Interviewer: The target is PTS sugar transporter subunit IIB from Lapidilactobacillus: MLAFICCAGGATSSLFCSHIAQAADPEEIHFDDLKTLLDHYDDLSRRYPILIGYGSEQLVDWRRVNTMFRPYVDHVFVCPQVRYRTPVLRQTLAPVGIPVDDLDMRMFGTMNGELALRTIIHDLHPRSAAAKQTMTPHGLEQ

The starting minibinder is: NNETPKDIVKKIKELIKKIKNEEGNLLSILAKLAKLVIKLKKKGASEEDKKEILKDLDDVIEAVEKREDEEEMHQVAIELKVIKKELEKPQ

The predicted pose of the binder on its target:
Amino acid sequence: MLAFICCAGGATSSLFCSHIAQAADPEEIHFDDLKTLLDHYDDLSRRYPILIGYGSEQLVDWRRVNTMFRPYVDHVFVCPQVRYRTPVLRQTLAPVGIPVDDLDMRMFGTMNGELALRTIIHDLHPRSAAAKQTMTPHGLEQ
Amino acid sequence: NNETPKDIVKKIKELIKKIKNEEGNLLSILAKLAKLVIKLKKKGASEEDKKEILKDLDDVIEAVEKREDEEEMHQVAIELKVIKKELEKPQ
Repeated sequence: MLAFICCAGGATSSLFCSHIAQAADPEEIHFDDLKTLLDHYDDLSRRYPILIGYGSEQLVDWRRVNTMFRPYVDHVFVCPQVRYRTPVLRQTLAPVGIPVDDLDMRMFGTMNGELALRTIIHDLHPRSAAAKQTMTPHGLEQ
Repeated sequence: NNETPKDIVKKIKELIKKIKNEEGNLLSILAKLAKLVIKLKKKGASEEDKKEILKDLDDVIEAVEKREDEEEMHQVAIELKVIKKELEKPQ
């Protein structure tokens, strides 16, 4: 399963993830920026039950929905500084069945990595194989 | 890797300078800066090195805050302040 934690530029979400990583079992959960995770997805998804990627909310864009998100991302969590973007992100990802939720403001403000980890693990669920299927020139191969 | 704390400090100062001079993609540079700050905290930095970085961060935050009417600069200011606060925390 892959969760994406997003902020404006990726700096804030990477710092937040560093606090989550302190509470995580390093054999169960792997952290990196989203692009690096996706570049190594086949290997990482075999080795780790949970992947947590961080980066810019600007990655959630109609141009990337079918290439970066549909095949890989199971849930998006939004940092409080950009929560005004959550309705647009949710609308953009709704067609591919990816839920988008705000991170709790108090949890984020205190960098409570343990509570964040429990929240993410509780909410994170695998999407169906059909939901992950990318449209191709043969796009009705169901 | 084999990077010393001094090597990491030098890279941090170079990135802060690039942000101040607007040399490249600022949000991308901020993401690299955050990773270096995390790395520096793990390796341990002298209090003098932390003061140097915090001084440079304060300078660039001030410059960026003068342009916060631009959405990108507003977000750059927010992320710089989060990085500053992280560096100010004890180890």

Designer: Every structure and outcome here is a computer prediction, not a laboratory measurement.

Interviewer: The first mutant is L15E+L27D, in the binder's first and second helices. What do those leucines touch?

Designer: That is unknown, as the starting design has no reliable placement on the target. The mutant ranks lower and also lacks one, so contacts offer no explanation.

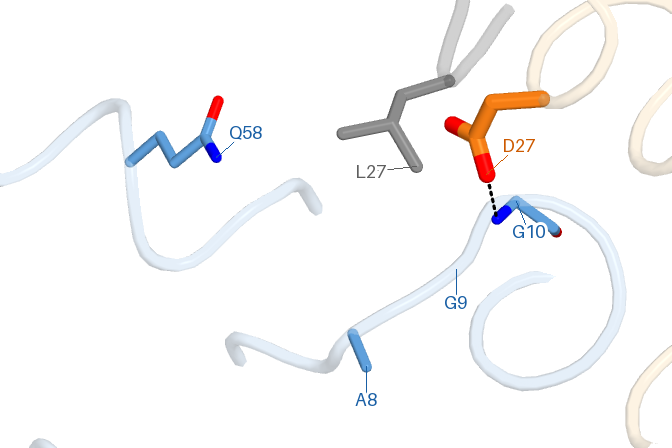
L27D near target A8, G9, G10 and Q58, with the old side chain gray, the new one orange and target residues blue. Here and below, any dashes link polar atoms that lie close in one sampled model; some don't hold up in repeat predictions, and the text doesn't count them.

Interviewer: What about E86T, in the fourth helix?

Designer: Binder E86 has no dependable contacts to start from. The edit is predicted to be deleterious, and the binding mode stays uncertain.

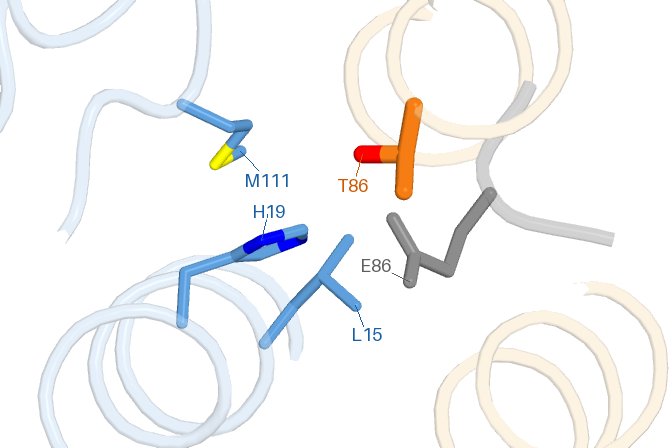
E86T with target L15, H19 and M111.

Interviewer: And Q75N+E86Y, in that same helix?

Designer: Neither old residue has a known partner. Predicted binding is weaker, again without a trustworthy complex to interpret. The starting design remains the current lead.

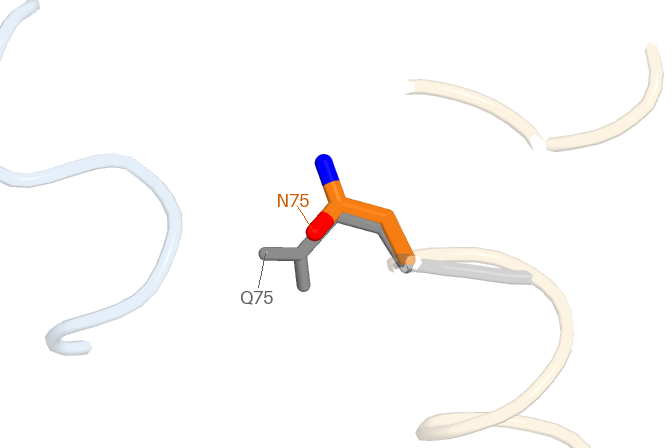
Q75N, with the old binder laid onto the new pose and no target residue near enough to draw.

Interviewer: Next is L30I+I38Y, both in the second helix, where contacts are also undefined.

Designer: Predicted binding is far stronger, and this becomes the current lead. A well-defined complex appears: binder I30 rests against target A11, while binder Y38 lies on target S18 and H19 and hydrogen-bonds to Q22. Tyrosine's broad ring and polar tip plausibly suit that partly polar helix surface, though this mutant cannot separate the two edits.

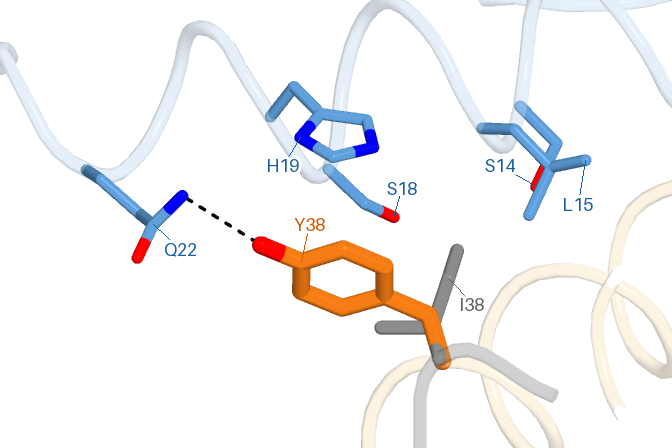
I38Y with target S14, L15, S18, H19 and Q22.

Interviewer: Binder S28, in the second helix, grazes target K35. What does S28K do?

Designer: It is predicted to impair binding severely, and the binder no longer settles in a clear position. A long, positive side chain beside the target's lysine may bring both crowding and repulsion.

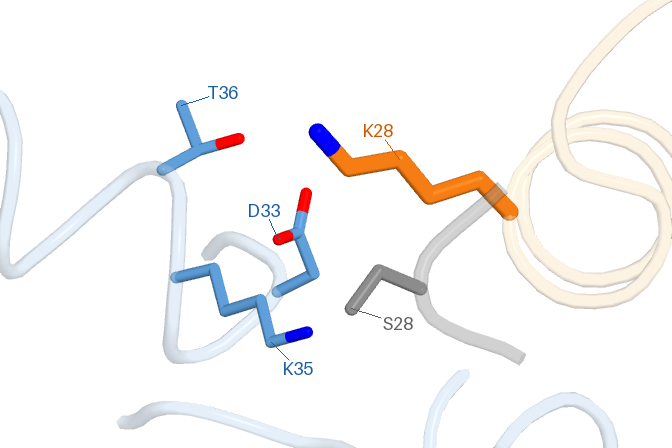
S28K with target D33, K35 and T36.

Interviewer: In K42L+I83W, binder K42 in the second helix starts out hydrogen-bonded to target Q22, and binder I83 in the fourth sits against target A11.

Designer: That mutant ranks far lower, with no reliable placement. Leucine's side chain cannot make the hydrogen bond, and tryptophan may be too bulky beside the alanine. Either could be responsible.

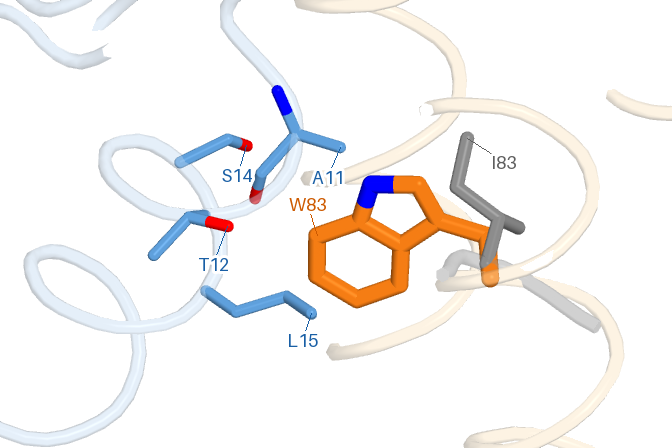
I83W laid onto the earlier design's pose, with target A11, T12, S14 and L15.

Interviewer: How about Q75L+E86S? Binder Q75 contacts target A8, and binder E86 contacts target L15.

Designer: Predicted binding is reduced. Binder L75 touches target A8 and G9, and binder S86 still reaches L15, so the contacts don't readily explain it. Serine may cover that leucine less fully than glutamate does, but the edits are not tested apart.

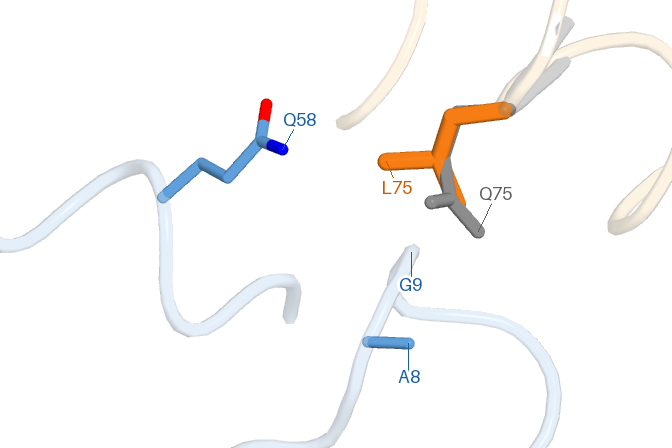
Q75L with target A8, G9 and Q58.

Interviewer: Binder L27 lies against target G9 and S56. What happens with L27Y?

Designer: It is predicted to be beneficial and joins the current lead. Tyrosine keeps both partners, although binder Y38 loses its hydrogen bond to target Q22 and binder Q75 eases away from target A8. Glycine has no side chain, so a flat ring may fit especially well over the exposed backbone at target G9.

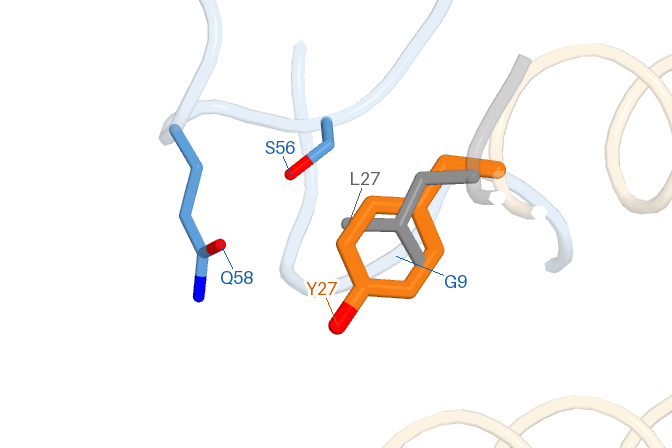
L27Y with target G9, S56 and Q58.

Interviewer: Then Y27L+Y38F changes both tyrosines, the first on target G9 and S56, the second on target S18 and H19.

Designer: This ranks lower. Binder L27 touches only G9, and binder A31 loses contact with target G10. Binder F38 still covers S18 and H19, and reaches Q22. Returning to leucine could account for the decline, so the missing hydroxyl at binder position 38 need not be to blame.

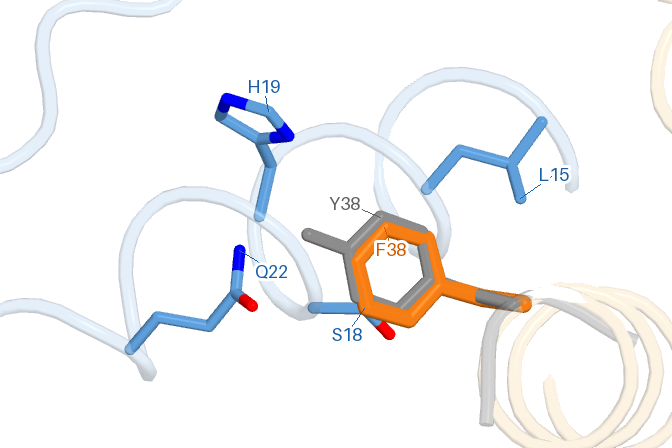
Y38F with target L15, S18, H19 and Q22.

Interviewer: What of S28H+K35V? Binder S28 brushes target D33 and K35, while the binder's own K35, in its second helix, makes a backbone hydrogen bond to target S14.

Designer: Predicted binding is much weaker, and the complex becomes uncertain. Histidine might crowd the serine's spot, as lysine might have. Valine keeps a backbone but is less comfortable in a helix, which could disturb that bond. Neither edit can be singled out.

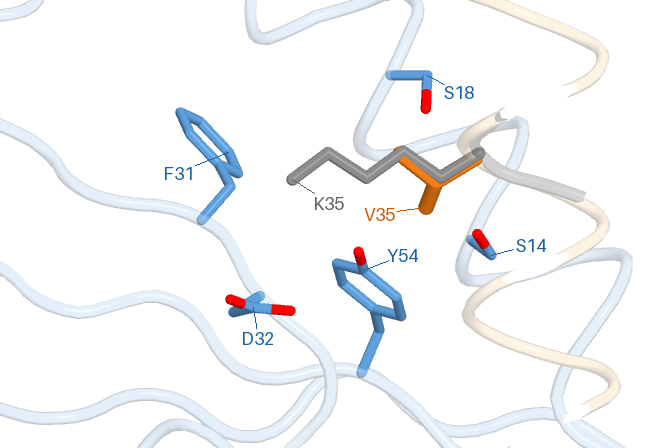
K35V laid onto the earlier design's pose, with target S14, S18, F31, D32 and Y54.

Interviewer: Q75E+E79D is in the fourth helix. Binder Q75 only skims target A8 and G9, while binder E79 nestles against target G9 and A11 and hydrogen-bonds to their backbone.

Designer: The pair is predicted to be strongly deleterious. Binder E75 stays marginal, and binder D79 bonds to the backbone of G10 and A11 instead. Binder A31 and V82 lose contact with target G10 and A11, respectively. The shorter aspartate may shift the binder as it reaches for the loop, though the added charge at binder position 75 could also matter.

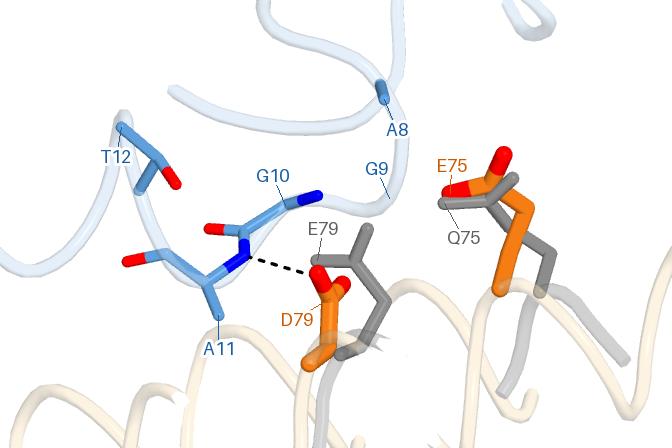
E79D and Q75E with target A8, G9, G10, A11 and T12.

Interviewer: A34T+E79R changes that glutamate again, along with binder A34 in the second helix, which sits against target A11 and L15.

Designer: Predicted binding is greatly reduced, with no dependable arrangement left. Backbone NH groups in a glycine-rich loop suit a carboxylate, and arginine cannot accept their hydrogen bonds. Threonine may also overfill the alanine's space, so the cause is unresolved.

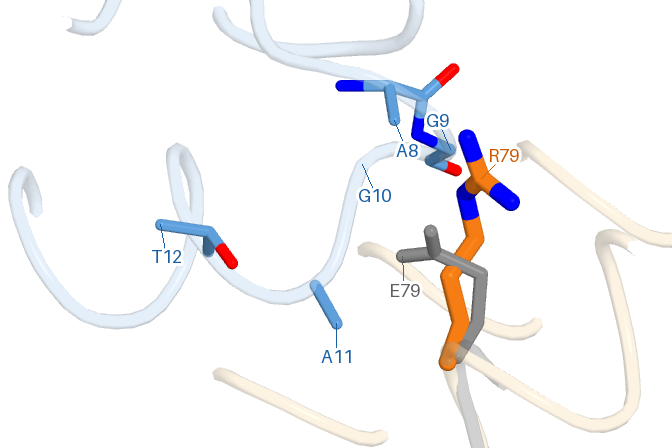
E79R laid onto the earlier design's pose, with target A8, G9, G10, A11 and T12.

Interviewer: Binder I30 leans on target A11. How does I30H fare?

Designer: It ranks much lower and loses its defined placement. Alanine offers a nonpolar methyl group, which probably suits isoleucine better than a polar ring with hydrogen bonds to satisfy.

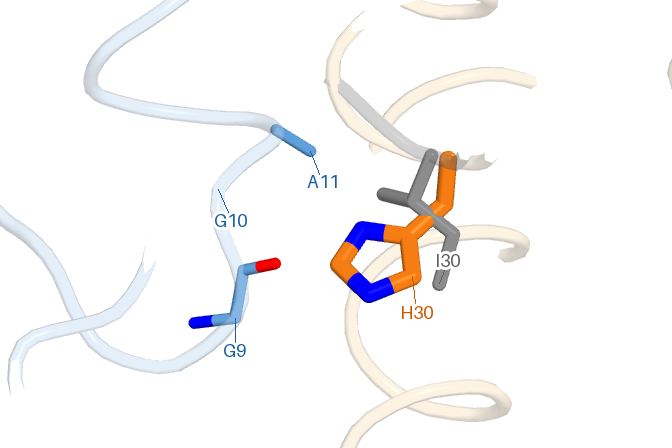
I30H laid onto the earlier design's pose, with target G9, G10 and A11.

Interviewer: And E86R, where the binder's glutamate rests on target L15?

Designer: That edit is predicted to impair binding sharply, leaving no credible complex. Arginine's length or charge may fit poorly here. Every mutant replacing this glutamate has ranked lower, but its contact with a leucine doesn't explain why.

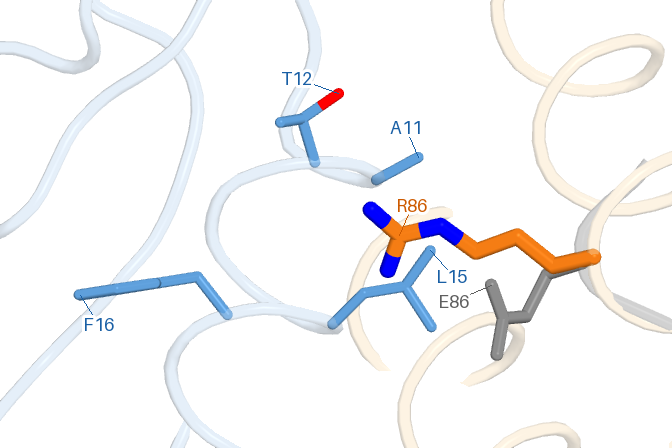
E86R laid onto the earlier design's pose, with target A11, T12, L15 and F16.

Interviewer: Y27L+Y38I again replaces the binder tyrosines that cover target G9 and S56, and target S18 and H19.

Designer: Predicted binding is far weaker, and the binder has no settled position. This mutant is simply the start plus L30I, so that edit alone is not enough. It also differs from Y27L+Y38F, which keeps a defined complex, only at binder position 38. That points to an aromatic ring there as important.

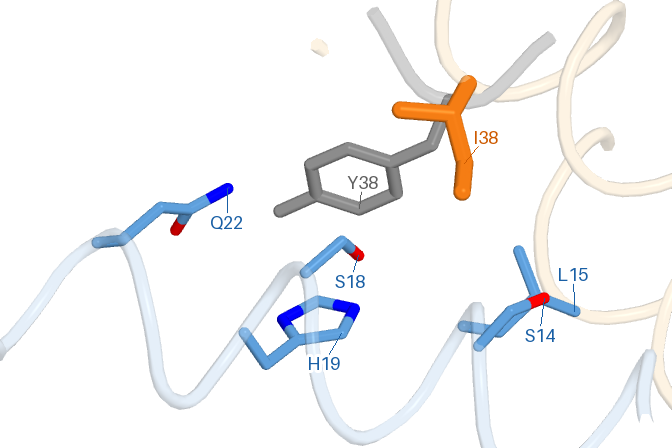
Y38I with target S14, L15, S18, H19 and Q22.

Interviewer: Now K32Q+V64A. Binder K32, in the second helix, forms a salt bridge with target D33 and a hydrogen bond to T36. Binder V64, in the third, has no consistent target contact.

Designer: Predicted binding is improved, and both edits pass into the current lead. Binder Q32 only grazes D33 and T36, binder A64 still has no consistent partner, and binder Y38 regains its hydrogen bond to target Q22. The local contacts don't explain the gain. The binder may seat itself a little differently, but neither edit can take the credit alone.

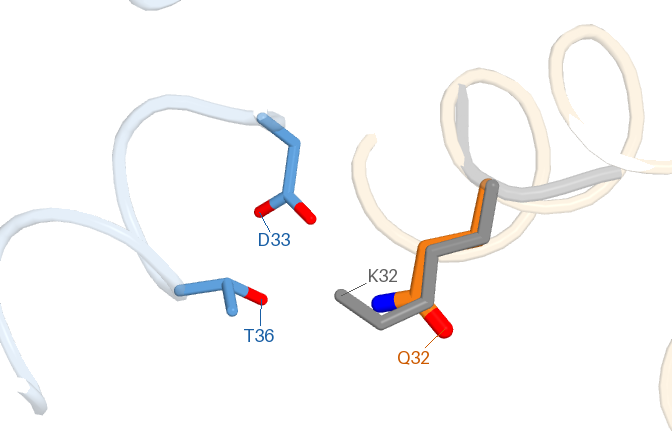
K32Q with target D33 and T36.

Interviewer: What does Y27F do to the binder's contact with target G9 and S56?

Designer: It is predicted to be neutral, so the current lead keeps tyrosine. Phenylalanine holds both partners, while binder S28 and Q32 move up against target K35 and D33, respectively. The ring seems to matter here more than the hydroxyl.

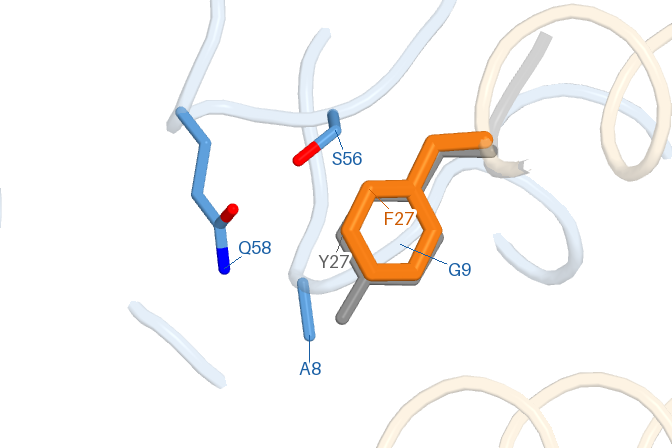
Y27F with target A8, G9, S56 and Q58.

Interviewer: Which design ranks highest overall?

Designer: The one carrying L27Y+L30I+K32Q+I38Y+V64A, which ranks far above the start and has a confidently predicted interface: NNETPKDIVKKIKELIKKIKNEEGNLYSIIAQLAKLVYKLKKKGASEEDKKEILKDLDDVIEAAEKREDEEEMHQVAIELKVIKKELEKPQ

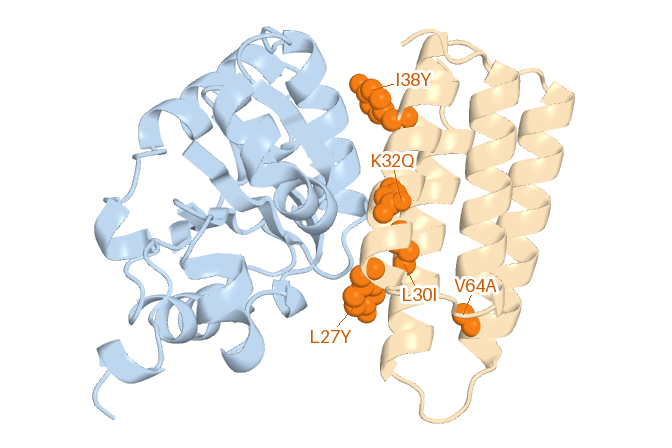
The final complex, with the target pale blue, the binder pale orange and side chains that differ from the start as orange spheres.

Interviewer: So what does this target want from a binder?

Designer: The predictions favor two helices, the binder's second and fourth, gripping the target's A8 to G10 loop and the helix that follows. They favor aromatic rings at binder position 27, over target G9 and S56, and at binder position 38, along target L15, S18, H19 and Q22.

Around target A11, the model places the nonpolar binder residues I30, A34, V82 and I83, with the small binder A31 against target G10 and Y54. Binder E79 accepts hydrogen bonds from the loop's backbone, and binder E86 is best kept against target L15. Binder K35 forms a salt bridge with target D32, and binder K42 bonds to target Q22. The salt bridge from binder position 32 appears dispensable.

The clearest things to avoid, by these predictions, are lysine at binder position 28, histidine at 30, arginine at 86 and an aliphatic residue in place of either ring. Shortening or reversing the charge of binder E79, enlarging A34 or I83, and replacing K35 or K42 with nonpolar residues also look unfavorable, though that evidence comes only from paired edits.